A nanobody against a pyridoxamine 5'-phosphate oxidase domain protein

The target is a pyridoxamine 5'-phosphate oxidase N-terminal domain-containing protein from Actinomycetes, possibly a single domain of the full protein. The binder is a nanobody, and its site spans strands, helices and loops of the target.

Target sequence: MADDTYDPRTLIADSSLGILATIRANGLPQLSPVTTVYDRDADTVLVSMTAGRAKTVNLRRDPRAAVEFTSADGYTWATAEGAVTLTGPGTEPDGPEVDALVEYYRRGAGEHPDWDEYRSVMVSDRRVLMTLHIERVYGEKLR

Starting nanobody: EVQLVESGGGLVQAGGSLRLSCVASGIDFSDAILAWYRQPPGNERDWVATILEFKTEYADSVKGRFTVSRDNAKNTLYLQMNSLEPEDTATYYCWDMNDGIWGQGTLVTVSS

Computed backbone of the complex, before any changes:
Amino acid sequence: MADDTYDPRTLIADSSLGILATIRANGLPQLSPVTTVYDRDADTVLVSMTAGRAKTVNLRRDPRAAVEFTSADGYTWATAEGAVTLTGPGTEPDGPEVDALVEYYRRGAGEHPDWDEYRSVMVSDRRVLMTLHIERVYGEKLR
Amino acid sequence: EVQLVESGGGLVQAGGSLRLSCVASGIDFSDAILAWYRQPPGNERDWVATILEFKTEYADSVKGRFTVSRDNAKNTLYLQMNSLEPEDTATYYCWDMNDGIWGQGTLVTVSS
């Protein structure tokens, strides 16, 4: 019998690497590996990216996305689908766009040893926060 | 256009240390997922280490001896190799997972 206690959100929460699918202008999927952070309270997947990446350009045009997660042994997987919001890039280190990246970092890694430096780098990198608002989750645990 | 150029390889005695560098151009280096691979003579490429935004992952065979780091200001990925063994002899490659691009490699020879 399939494991009826498997919650795909467990794998999402336990993972830091996912495959992001975005929609290209011609309608084909564009897939790329991303570092992920799951916000359980908001039920969102967070990804930091630079403004010029193909995935970022695609999401500005079409906010539909999915992120797939697979366990190291390949027998447990999960997919989260939904609509994305993009925050940034911010031009002010103490602005709300960079605040969102600070919270993203805190959730993923804890306290940064030098928040002032982190904030400055987020501005110079033109860093954007992707928030995937999960509308559907599915997956299987096969063993 | 993406380019990765490895350097720092050479001949070293067992127990010694080397530091490899991989200089990147044409990529958004700061959000890249980067890796080191190695190809022993006459063998396939083996994964060595991956650096993600919040963590690094290492192959069991190098854990505790090798350290990956990055310098985003210089667009450079590093591999510090300590306690080298003859089995570490290989051509070492850096890899940009996001763009699917390999460097040309740098040869490390560990003599006993």

Residues are numbered sequentially along each chain, not by an antibody scheme. On the target, the site includes the strand residues S32 to T35, V37, S48, T50 and R127, the helix residues K55, Y104, Y105, G108, A109 and D125, and the loop residues S16 and R53. The starting nanobody meets it with all three binding loops: D28, S30, D31 and I33 in CDR1, E53 and F54 in CDR2, and M97, N98 and D99 in CDR3.

All structures and effects on binding described here are computed predictions, not laboratory measurements. Each mutant is compared with its parent, the best design up to that point.

The first mutant carries F54R in CDR2, and the modelled interface deteriorates sharply. In the parent, the phenylalanine ring lies against the target's T35, V37, Y104, Y105, G108 and A109, a largely nonpolar patch. With arginine, the nanobody cannot be placed reliably, probably because the patch offers nothing to compensate for burying a charge.

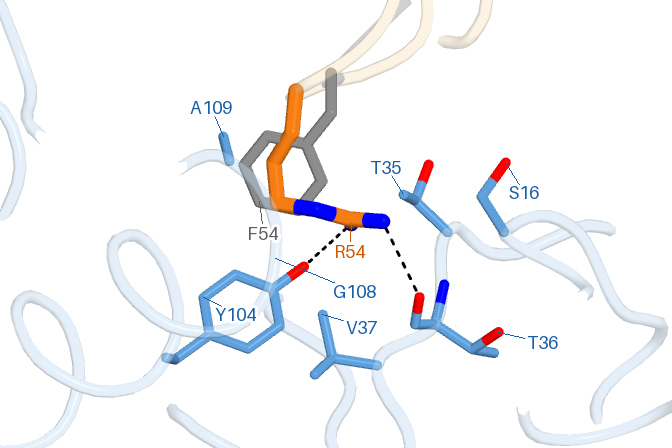
F54R, with the old side chain in gray, the new one in orange and target residues, including T35, V37 and Y104, in blue. Throughout, dashed lines are the polar contacts of just the one model drawn; the text goes by what most predictions agree on, which may be fewer bonds.

N98E, in CDR3, is predicted to be harmless but brings no clear gain. The asparagine hydrogen-bonds to the backbone of target P33 and rests against target R53. Glutamate gives up that hydrogen bond, lies against the target's S32 and P33, and forms salt bridges with its R53 and K55. The exchange appears to be about even, and the parent stays.

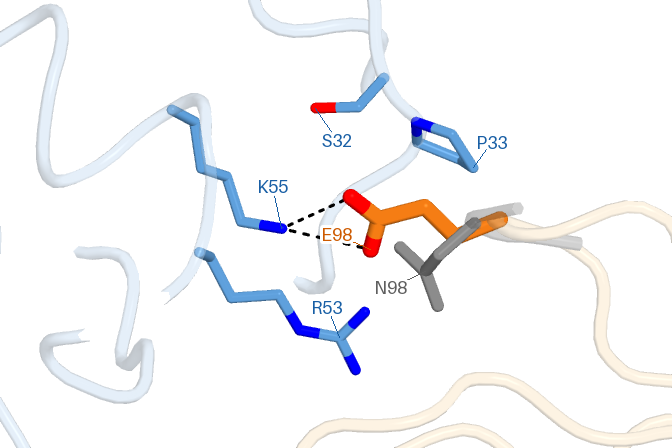
N98E beside target S32, P33, R53 and K55.

With K55E in the binder's CDR2, the modelled interface is essentially unchanged. The lysine only grazes target S16, whereas glutamate hydrogen-bonds to it. Such a bond may be worth little when water can satisfy the same groups, and the change is not kept.

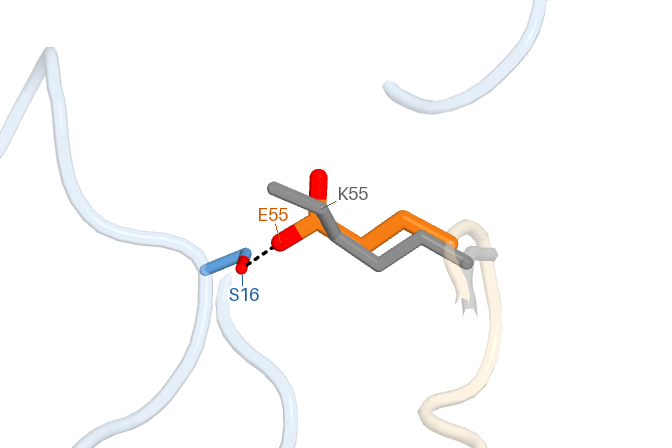
The binder change K55E next to target S16.

I33Y in CDR1 is predicted to be harmful. The isoleucine sits against P33 and V34 on a target strand, and the tyrosine mutant has no dependable docked arrangement. A plausible reading is that the long, rigid ring does not fit where the smaller aliphatic side chain does.

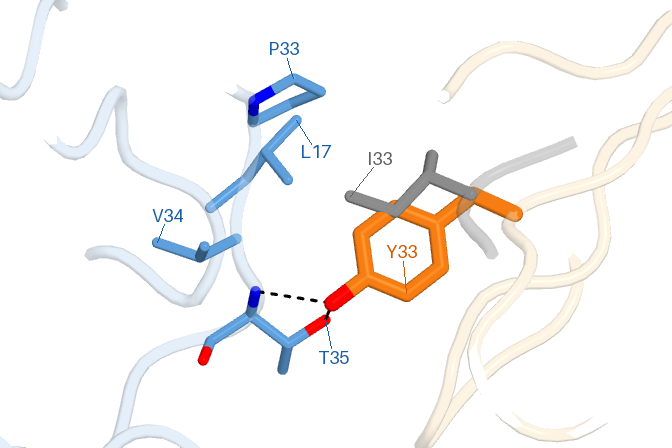
I33Y with target L17, P33, V34 and T35.

After F29S, another CDR1 change, the modelled interface deteriorates. F29 has no consistent contact with the target, and serine merely brushes target R53, but the neighbouring binder residue D28 loses its packing against target T50. The phenylalanine may therefore support the shape of the loop, which would let it matter without being a contact itself.

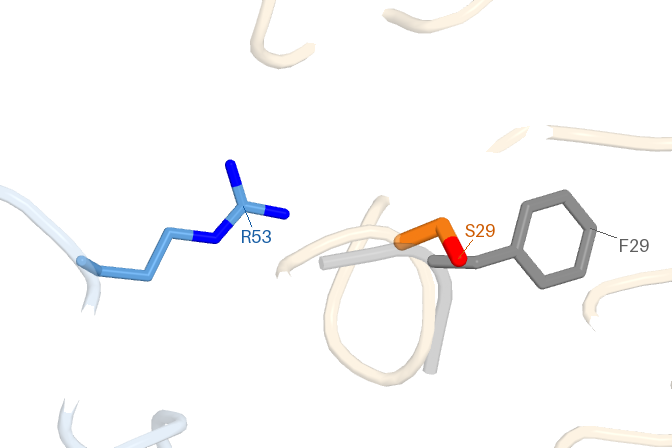
F29S near target R53.

The mutant F54E is predicted to be very harmful. The ring's contacts with the nonpolar patch are given up, and no trustworthy complex emerges. Since a negative charge fares as poorly as a positive one, the likely problem is burying a charge of either sign.

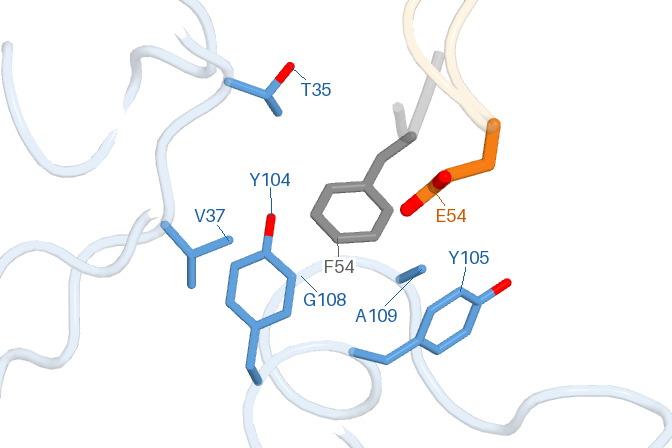
F54E overlaid on the parent's pose, with target T35, V37, Y104 and Y105.

N98V makes the modelled interface deteriorate. Valine only skims the target's P33 and R53, and its side chain cannot reproduce the asparagine's hydrogen bond to the P33 backbone. Unlike glutamate, it supplies no salt bridges in return, and its branched shape may also suit this loop poorly.

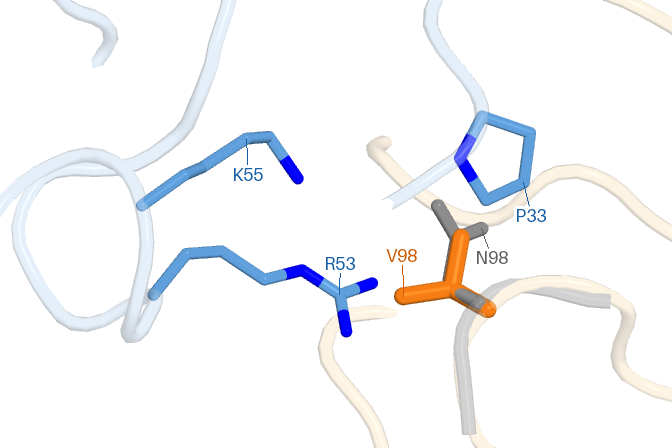
N98V with target P33, R53 and K55.

With I33G, the modelled interface deteriorates severely. Glycine removes the side chain that covers target P33 and V34, and the nanobody's placement becomes uncertain. Taken with the tyrosine result, this suggests that the position needs nonpolar bulk of a particular size.

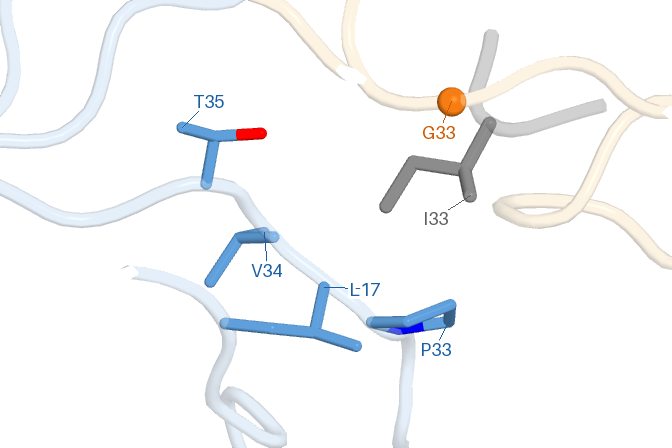
I33G alongside target L17, P33, V34 and T35.

D31I in CDR1 is predicted to be helpful. The aspartate hydrogen-bonds to both the backbone and side chain of target T50, forms a salt bridge with target R53, and packs against both. Isoleucine instead lies against the target's S48, M49 and R127. Two backbone hydrogen bonds also disappear, between binder D28 and target R53 and between binder S30 and target R127.

That is a considerable loss of polar contacts for a predicted gain. One explanation is that aspartate pays heavily to shed its water, while isoleucine buries nonpolar surface without that cost. The D31I mutant becomes the parent.

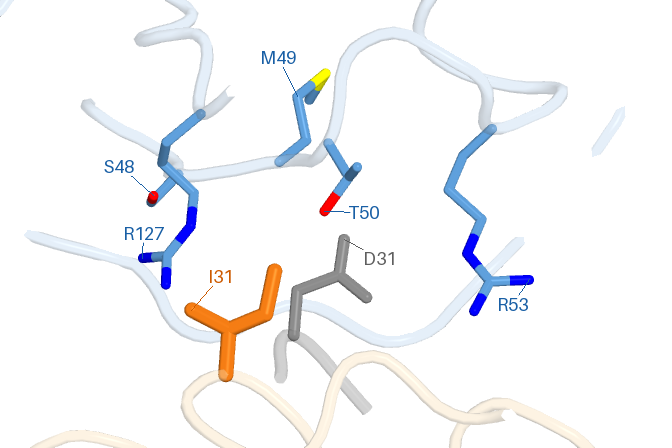
D31I among target S48, M49, T50, R53 and R127.

On this parent, F54G causes a large deterioration in the modelled interface. Glycine has no side chain to offer the patch around target V37 and Y104, and no reliable binding position is found. No charge is introduced here, so the packing itself seems to matter, although added loop flexibility could contribute.

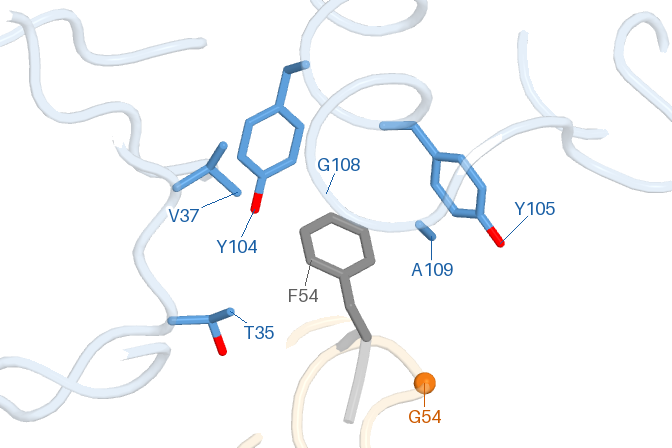
F54G superimposed on the parent's pose, with target V37, Y104, G108 and A109.

N98S is predicted to be harmless, leaving the design about level with its parent, and is not carried forward. Serine loses the hydrogen bond to the backbone of target P33 and makes only glancing contact there. That bond thus looks dispensable in this parent, so its loss alone may not explain the earlier valine result.

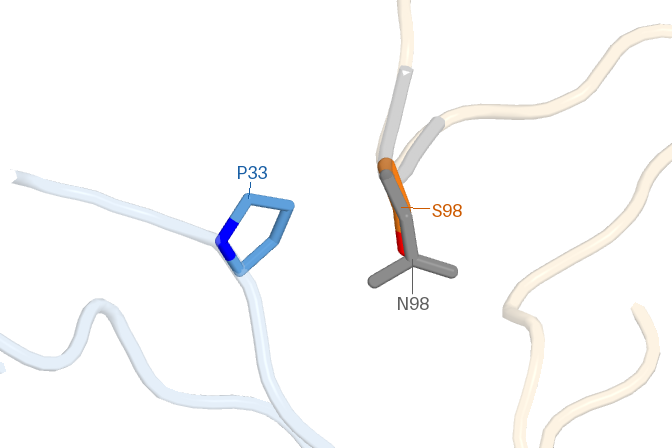
N98S next to target P33.

For F54K, the predicted effect is strongly harmful. Lysine replaces the ring on the nonpolar patch, and the complex can no longer be modelled with confidence. Its hydrocarbon stem apparently cannot make up for its charged tip, in line with arginine and glutamate.

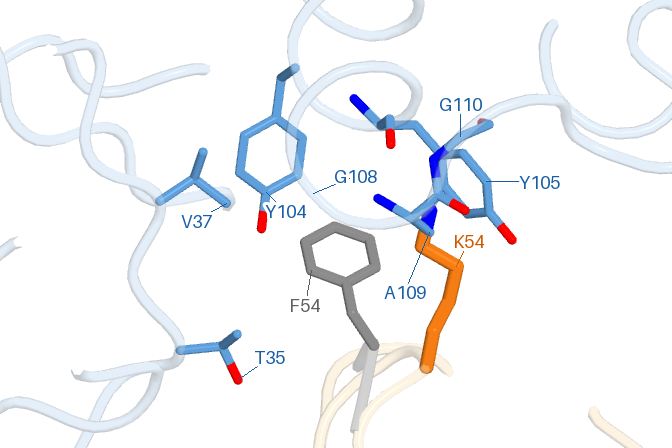
F54K laid onto the parent's pose, with target T35, V37, Y104 and Y105.

N98E is tried again, now alongside D31I, and the modelled interface improves. As before, glutamate trades the hydrogen bond to target P33 for packing on the target's S32 and P33 and salt bridges with its R53 and K55. Binder D99 also regains a salt bridge with target R53, present in the starting design but missing from the parent.

Why the same change now helps is a matter of inference. With the binder's D31 gone, target R53 has lost an acidic partner, so a new one may be worth more. The design with D31I+N98E becomes the parent.

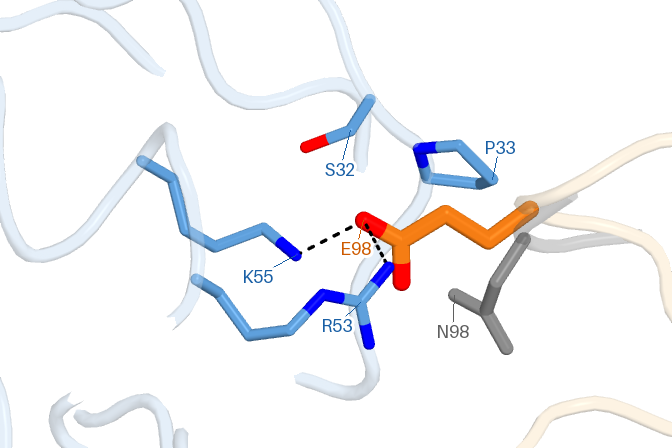
N98E with target residues S32, P33, R53 and K55.

F54V is predicted to be helpful. Valine keeps the contacts with target V37, Y104, G108 and A109 but does not reach T35 or Y105. Next door, binder E53 shifts its packing from target T35 and Y104 to Y105, and binder I31 loses touch with target M49. The patch seems to need a nonpolar side chain but not an aromatic one, though the contacts do not show why the smaller residue does better. This change is kept in the parent.

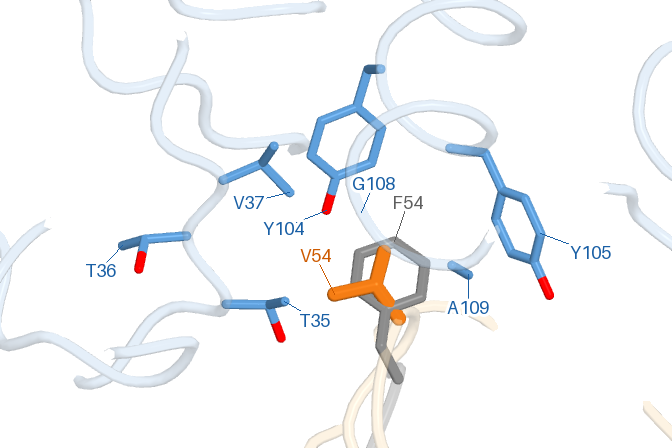
F54V with target T35, V37, Y104, Y105, G108 and A109.

With E53P in CDR2, the modelled interface deteriorates greatly. The parent's glutamate hydrogen-bonds to target Y104, rests on Y105 and forms a salt bridge with R127. Proline can make neither polar interaction and also constrains the backbone. Either effect could explain why this mutant has no credible docked position.

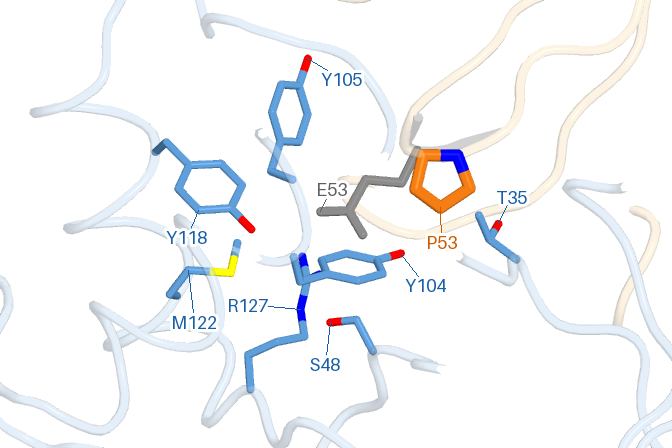
E53P overlaid on the parent's pose, with target Y104, Y105 and R127.

The best design overall is D31I+N98E+F54V. Its interface is modelled with confidence and is predicted to be much improved over that of the starting nanobody.

Final nanobody: EVQLVESGGGLVQAGGSLRLSCVASGIDFSIAILAWYRQPPGNERDWVATILEVKTEYADSVKGRFTVSRDNAKNTLYLQMNSLEPEDTATYYCWDMEDGIWGQGTLVTVSS

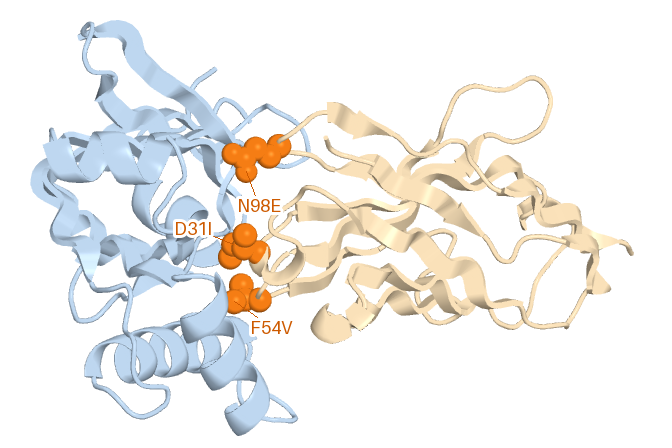
The whole final complex, with the target in pale blue, the binder in pale orange and side chains that differ from the start as orange spheres.

Against this target, the predictions favor compact nonpolar side chains at three binder positions: isoleucine at 31 against target S48 and R127, isoleucine at 33 against target P33 and V34, and valine at 54 against target V37, Y104, G108 and A109. Around these they favor acidic residues facing the target's basic ones, with binder E53 paired with R127 and, once position 31 is isoleucine, binder E98 paired with R53 and K55. The binder's D28 and S30 add polar contacts and its L52 and M97 add packing, though none of these is tested by a change.

The predictions argue against a charge or glycine at binder position 54, tyrosine or glycine at 33, proline at 53 and valine at 98. They also favor keeping phenylalanine over serine at 29, even though it makes no steady contact with the target.